How does a small helical protein get a grip on a surface that is part oily, part charged and part bare backbone? That is the problem posed by this site on an archaeal plasmid stabilization protein, where strands, helices and loops bring all three kinds of chemistry close together.

Target sequence: MKTVKVVLSPEAEEAYKELNKKAKNSKAEKAILNSINKKTELIKENIHYGNPIPKKLIPKEYKEKYGITNLFRVKLSHYWRMLYSLVDGETKIEILAFVLDIVDHPDYNKKFGYKKK

Starting minibinder, 94 residues: GAVAAARLVGERLRDPTISDETRDELFARAMQLVRQMLAQGDPRSLRQAKDLIRDMFESSPKGPILAYALINEAGTGALSPESAERMFRVAAAL

Predicted complex (target, then binder):
């Protein structure tokens, strides 16, 4: 059985910090933050918790920046999405669930090319 | 010591001809050395930790991911308070 760690990219860390600040005065951002924390625990229990995104649909920027070969999508509260990839960790018995982004619906659509010309 | 070992590991990580298997072994060793140098905390150790992390970043796309895992250790209490503060300071300098 491998050890699982969830690791945030700088982009995901920034989003998390912003949500954490806003949650003090917003039920919506509090719900999104709680959803991230809960789903993170579910991923630790089952690394395939997220919905797999077919390799051909993985945004080019993710492949170029991080060299990932797999991507999973997790639905969060209020139409937010968390995107993660499974990456071998420091040791042979460790897997990282590397969270590339935590985004709202418009930003998600932009990443996957759903915006108009 | 840890500084001398880190310099050698960094040099090997800069070699573009190493295999992926060798690079993974060097990354694991680099992670251990960074933790040791953070625990030592003297300026030379911290500079070498920064340089070694930079070598990881530049060696392959996996390097940044492992470096972010170290920052996660600092943020979740897996490192001593002193090592965590030093990790954040090193990260800010990168």
């Amino acid at each position: 059985m491998k050890t699982v760690k969830v690791v945030l990219s700088p982009e995901a860390e920034e989003a998390y910090k912003e949500l954490n600040k806003k949650a003090k005065n917003s039920k919506a951002e509090k719900a999104i933050l709680n959803s991230i924390n809960k789903k993170t625990e579910l991923i630790k229990e089952n690394i395939h918790y997220g919905n797999p995104i077919p390799k051909k649909l993985i945004p080019k920027e993710y492949k170029e920046k991080y060299g990932i070969t797999n991507l999973f999508r997790v639905k969060l509260s209020h139409y937010w999405r968390m995107l993660y990839s499974l990456v071998d960790g420091e040791t042979k018995i460790e897997i990282l669930a590397f969270v590339l982004d935590i985004v709202d619906h418009p930003d998600y659509n932009k990443k996957f090319g759903y915006k108009k010309k | 010591g840890a500084v001398a070992a880190a310099r050698l590991v960094g040099e090997r990580l800069r070699d573009p001809t190493i295999s992926d298997e060798t690079r993974d072994e060097l990354f694991a060793r680099a992670m251990q050395l960074v933790r040791q140098m953070l625990a030592q905390g003297d300026p030379r150790s911290l500079r070498q930790a920064k340089d070694l992390i930079r070598d990881m970043f530049e060696s392959s796309p996996k390097g940044p991911i492992l470096a972010y895992a170290l920052i996660n250790e600092a943020g979740t209490g897996a490192l001593s308070p002193e090592s965590a503060e030093r990790m954040f300071r090193v990260a800010a300098a990168l």

Every structure and outcome here is computed, with nothing measured at the bench.

In the starting model, the binder's fourth helix lies across the target's Val7, Pro10, Tyr66, Val87 and Phe98, while its second helix meets a target loop at Glu90. Each round makes replacements in the best design so far, called the parent sequence.

## Round 1: Arg35 to Tyr

Arg35, on the binder's second helix, forms a salt bridge with target Glu90. Does Arg35 to Tyr make this binder stickier?

Prediction: No, far less sticky. The model can no longer place the binder with confidence. Tyrosine has no positive charge to offer the glutamate, so losing the salt bridge is the likely cause.

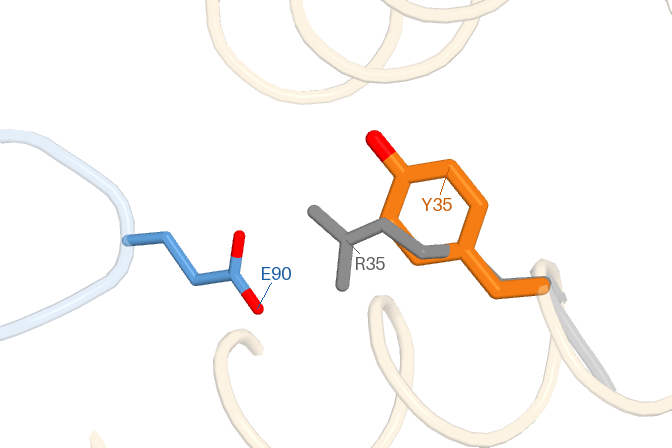
Arg35 to Tyr overlaid on the parent's pose near target Glu90, with the old side chain gray, the new one orange and the target blue. Only one of the repeated predictions is pictured each time, with dashes for its possible hydrogen bonds; the text counts only contacts that most of the models share.

## Round 2: Gln32 to Met, Arg35 to Glu, Pro61 to Asp

Binder Gln32 grazes target Glu90, Arg35 pairs with it, and Pro61, on the fourth helix, rests against target Tyr66 and Gly67. What is the net effect of switching them to Met, Glu and Asp, respectively?

Prediction: A large net loss in binding. No reliable docking arrangement emerges. Putting a negative charge opposite Glu90 is a plausible culprit, although this round cannot separate the three replacements.

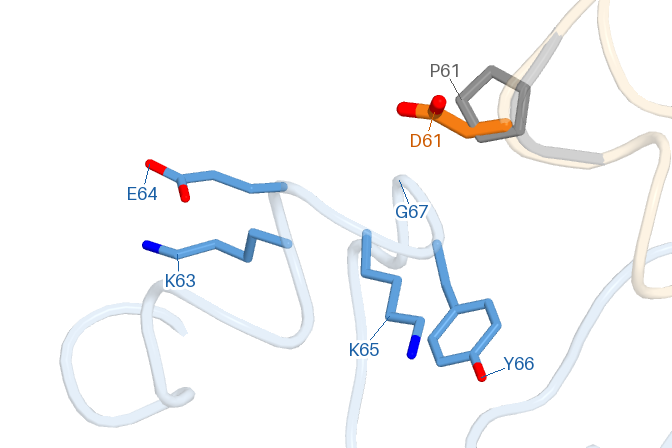
Pro61 to Asp overlaid on the parent's pose, beside target Lys65, Tyr66 and Gly67.

## Round 3: Met31 to Arg

Binder Met31, one helical turn from Arg35, leans against target Glu90. Does Met31 to Arg weaken binding?

Prediction: Yes, severely. The binder's position becomes uncertain, leaving no contacts to interpret. Another positive charge near a glutamate sounds attractive, but it may repel Arg35 or sacrifice methionine's close fit.

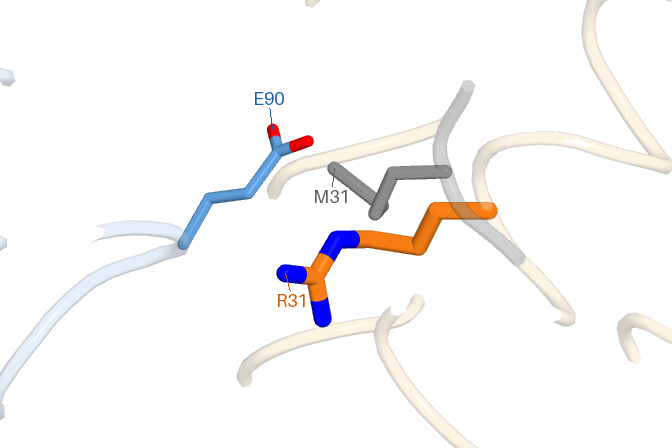
Met31 to Arg, with target Glu90.

## Round 4: Ala28 to Thr

Ala28, another turn back along the binder's second helix, only brushes target Glu90. Would you expect Ala28 to Thr to help the binder engage?

Prediction: No, it should hinder engagement. Thr28 gains a hydrogen bond to the Glu90 backbone, so the contacts don't explain the loss. Perhaps the cost lies in the helix, which generally accommodates alanine better than branched threonine.

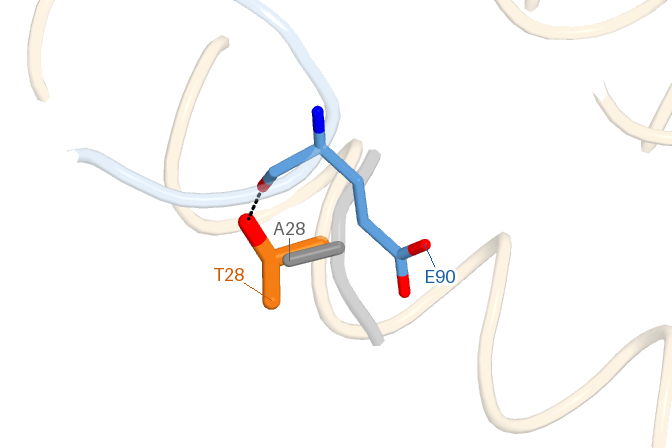
Ala28 to Thr, with target Glu90.

## Round 5: Asp55 to Glu

Asp55 sits on the binder's third helix and makes no lasting contact with the target. Is Asp55 to Glu something you'd regret ordering?

Prediction: Not really; binding is about the same. Glutamate keeps the charge and adds a carbon, yet still finds no steady partner on the target. The starting design remains the parent sequence.

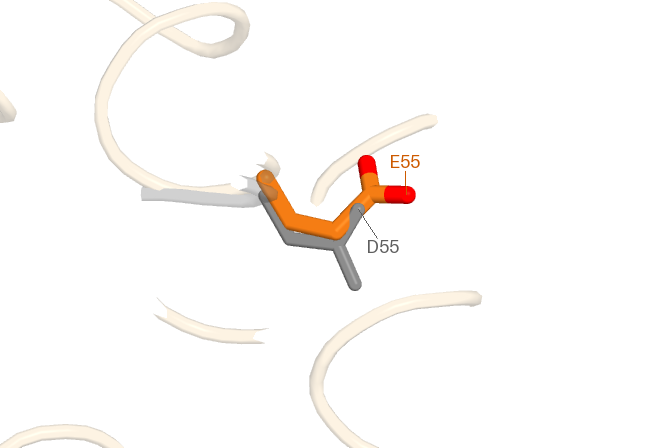
Asp55 to Glu, with no target residue close enough to draw.

## Round 6: Tyr68 to Gln

On the binder's fourth helix, Tyr68 nestles against target Pro10 and Phe98. Would Tyr68 to Gln be a step backward?

Prediction: Yes, binding worsens sharply. Gln68 keeps both neighbors, adds target Val7 and Ser9, and hydrogen-bonds to Glu13 and the Leu8 backbone. Binder Asn72 also gains contacts with Val7 and Leu8. None of that accounts for a loss. A reasonable inference is that an aromatic ring suits proline and phenylalanine in a way that extra polar contacts cannot replace.

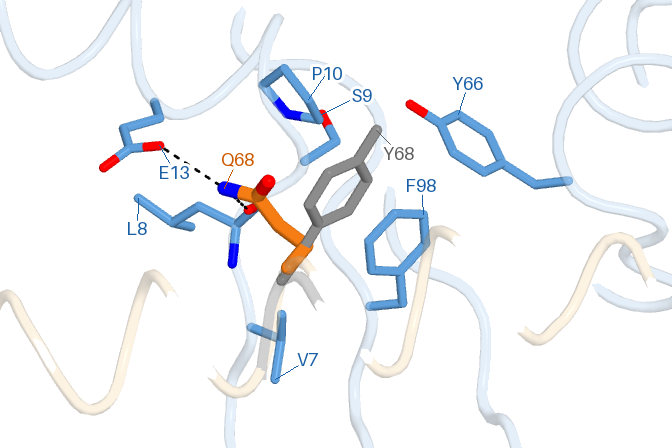
Tyr68 to Gln among target Val7, Leu8, Ser9, Pro10, Glu13 and Phe98.

## Round 7: Leu38 to Val

Leu38, on the binder's second helix, has no regular contact with the target. Does Leu38 to Val make the binder stickier?

Prediction: Yes, stickier. Val38 has no such contact either, so the interface offers no direct explanation. The smaller side chain might adjust how the binder's helices settle together. This variant becomes the parent sequence.

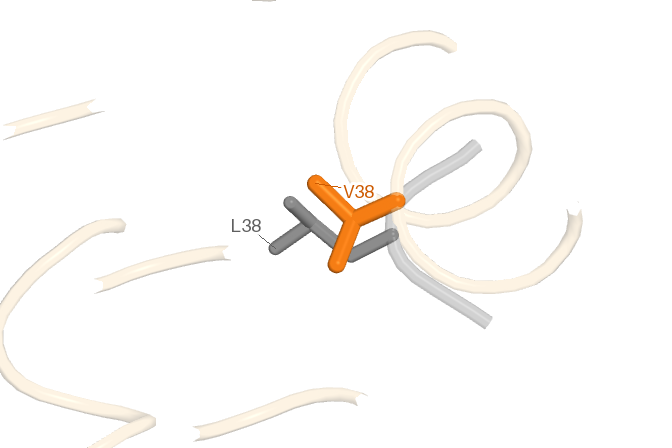
Leu38 to Val, with no target residue near enough to show.

## Round 8: Arg35 to Lys, Pro61 to Ile, Asn72 to Ser

Binder Arg35 bridges to target Glu90, Pro61 meets target Tyr66 and Gly67, and Asn72, farther along the fourth helix, skims target Val6. What is the net effect of putting Lys, Ile and Ser in their places?

Prediction: A large net loss in binding. The model finds no convincing placement for the binder. Lysine preserves the charge but lacks arginine's broad hydrogen-bonding tip, which might matter, though either of the other replacements could be responsible.

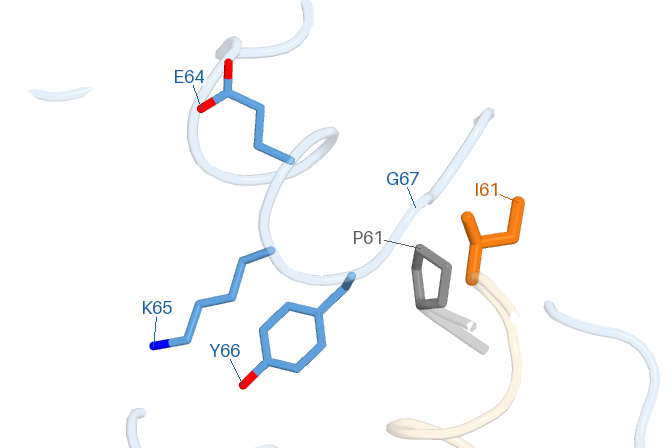
Pro61 to Ile beside target Glu64, Lys65, Tyr66 and Gly67.

## Round 9: Phe57 to Met, Pro64 to Arg, Glu85 to Arg

Binder Pro64, on the fourth helix, makes glancing contact with target Tyr66. Phe57 and Glu85, on the binder's third and fifth helices, have no steady target partners. Does combining Met57, Arg64 and Arg85 weaken binding?

Prediction: No, it strengthens it. Arg64 lies against Tyr66 and hydrogen-bonds to the backbone of target Lys65, while binder Lys62 shifts its packing from target Val87 to Asp88. Met57 and Arg85 gain no lasting contacts. Arginine's reach at position 64 is a tempting explanation, but it isn't tested alone. All three replacements join the parent sequence.

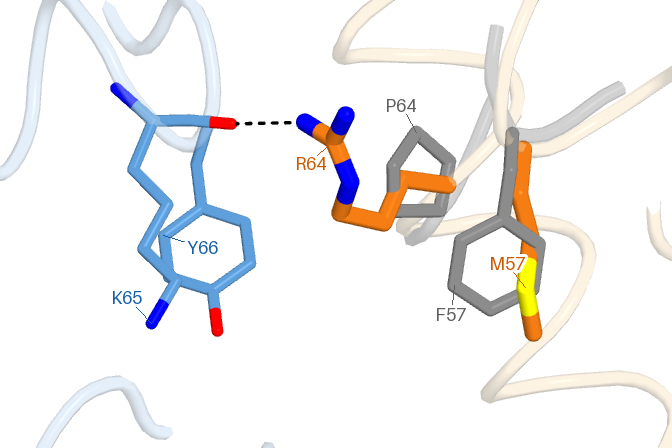
Pro64 to Arg and Phe57 to Met, with target Lys65 and Tyr66.

## Round 10: Asn72 to Gln

In the parent sequence, Asn72 now only just reaches target Val7 and Leu8. Would you expect Asn72 to Gln to help the binder engage?

Prediction: Yes, it should help. Gln72 settles against Leu8 and hydrogen-bonds to its backbone. Glutamine carries the same amide on a chain one carbon longer, which probably brings it within comfortable range of the target strand. The replacement is carried forward.

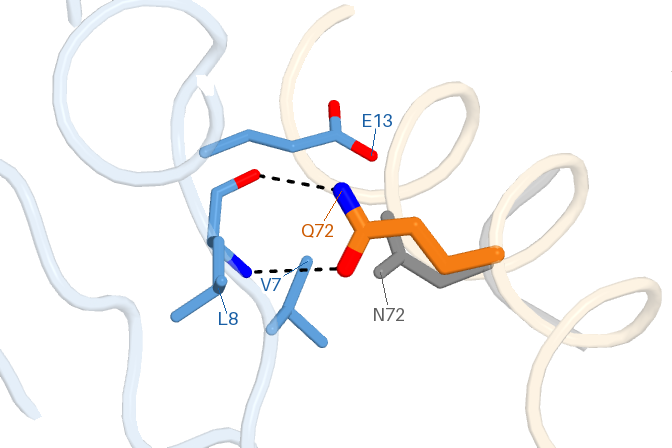
Asn72 to Gln near target Val7, Leu8 and Glu13.

## Round 11: Gln72 to Leu

Binder Gln72 meets target Leu8 through both packing and a backbone hydrogen bond. Is Gln72 to Leu an order you'd regret?

Prediction: Probably; binding gets much worse. Leu72 touches target Val7 instead, and its side chain cannot form hydrogen bonds. Taken together, asparagine, glutamine and leucine suggest that this position needs both length and a polar tip.

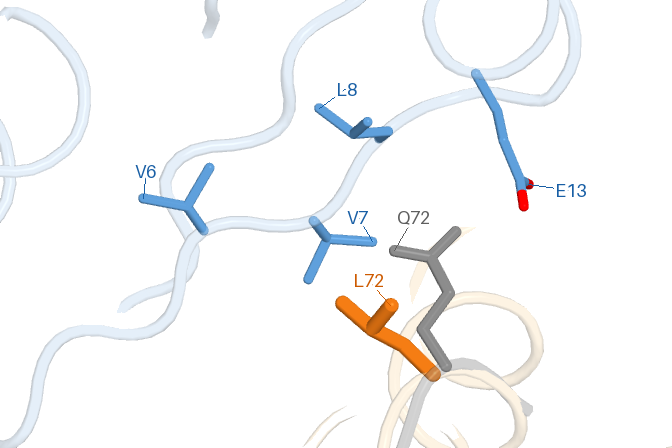
Gln72 to Leu near target Val6, Val7, Leu8 and Glu13.

## Round 12: Glu73 to Trp

Glu73, on the binder's fourth helix, forms a salt bridge with target Lys5 but also sits near the like charge of target Glu90. Would Glu73 to Trp be a step backward?

Prediction: Yes, binding worsens. Trp73 lies along Lys5 and hydrogen-bonds to the backbone of target Val6, while binder Tyr68 loses a contact with target Tyr66. The salt bridge seems to be worth more than the new contacts and any relief from repulsion.

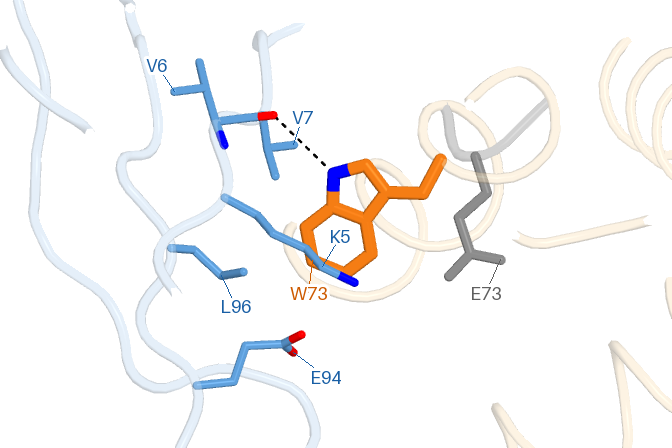
Glu73 to Trp among target Lys5, Val6, Val7, Glu94 and Leu96.

## Round 13: Pro61 to Asp

Binder Pro61 still rests on target Tyr66 and Gly67. Does Pro61 to Asp, on its own, make the binder stickier?

Prediction: No, about equally sticky. Asp61 keeps both contacts, although binder Ile65 and Tyr68 lose theirs with Tyr66. Aspartate and proline both suit the beginning of a helix, which may explain the tolerance. Pro61 stays. The result also points suspicion at the other replacements in round 2, though the parent sequence has since changed.

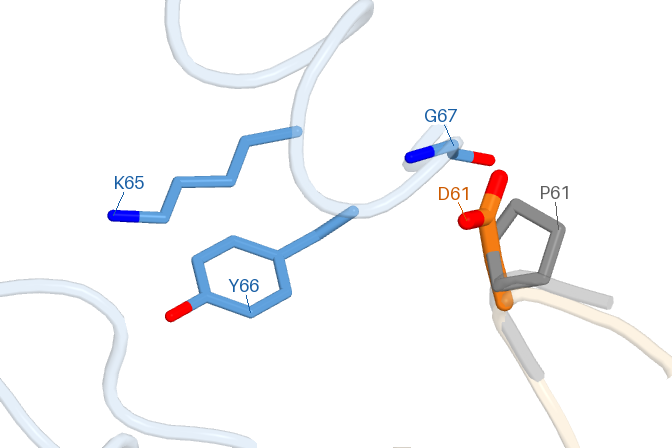
Pro61 to Asp beside target Lys65, Tyr66 and Gly67.

## Round 14: Leu66 to Met

Leu66, on the binder's fourth helix, presses against the target loop at Gly89. What is the net effect of Leu66 to Met on binding?

Prediction: Essentially no net effect. Met66 reaches both Gly89 and Glu90, and binder Lys62 trades target Asp88 for Val87. Meanwhile, binder Arg64 and Ile65 lose their packing against target Tyr66 and Val87, respectively. The gains and losses may simply cancel, and Leu66 is retained.

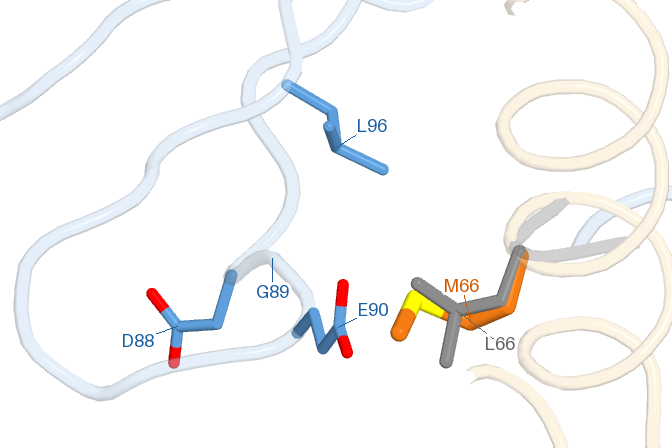
Leu66 to Met with target Asp88, Gly89, Glu90 and Leu96.

## Round 15: Ala6 to Ser, Gln36 to Glu, Arg85 to Glu

These residues sit on the binder's first, second and fifth helices, and none consistently touches the target. Does combining Ser6, Glu36 and Glu85 weaken binding?

Prediction: No, binding looks unaffected. The new residues likewise find no steady target partners, and none is kept. Since position 85 reverts here at no apparent cost, Arg85 seems unlikely to drive the gain in round 9.

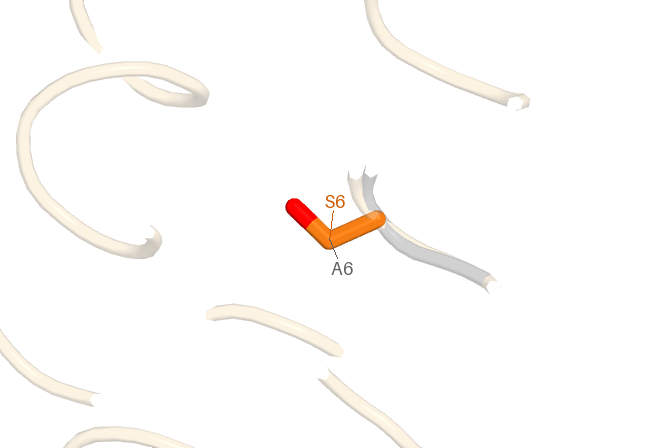
Ala6 to Ser, with no target residue within drawing range.

## Round 16: Ala69 to Ser

Ala69, on the binder's fourth helix, tucks against target Val7. Would you expect Ala69 to Ser to help the binder engage?

Prediction: No, engagement seems unaffected. Ser69 keeps that contact and adds a hydrogen bond to target Lys5. The bond may only repay the cost of pulling both polar groups away from water. Ala69 stays.

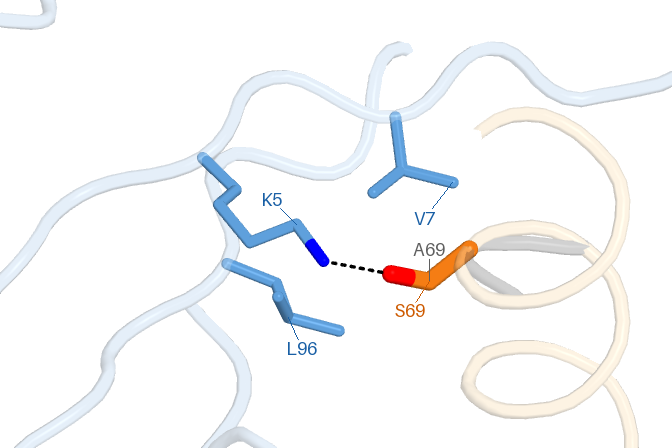
Ala69 to Ser near target Lys5, Val7 and Leu96.

## What this target wants

The best design is the one from round 10, predicted to bind far better than the start, with a confidently modelled interface. It carries Leu38 to Val, Phe57 to Met, Pro64 to Arg, Asn72 to Gln and Glu85 to Arg.

Final sequence: GAVAAARLVGERLRDPTISDETRDELFARAMQLVRQMVAQGDPRSLRQAKDLIRDMMESSPKGRILAYALIQEAGTGALSPESARRMFRVAAAL

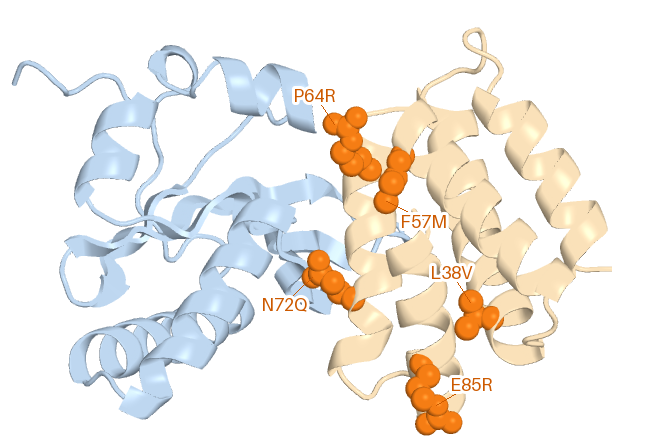
The final complex, with the target pale blue, the binder pale orange and side chains that differ from the start as orange spheres.

The predictions favor a fourth helix with a nonpolar center: aromatic Tyr68 against target Pro10 and Phe98, hydrophobic Ile65 nearby (never varied here), leucine or methionine at 66, and a small residue at 69. Around that center they favor polar side chains with reach, notably Gln72 for the backbone of target Leu8 and Glu73 for target Lys5. Binder Arg64 may serve similarly at the backbone of target Lys65, while position 61 accepts proline or aspartate.

On the binder's second helix, the predictions favor Ala28, Met31 and Arg35 facing target Glu90, with Val38 apparently helping indirectly. They argue against disturbing that trio, giving up either salt bridge, trading the ring at 68 for an amide, or making position 72 oily. An extra hydrogen bond alone is no assurance of better predicted binding, so weigh it against what the old side chain already provides.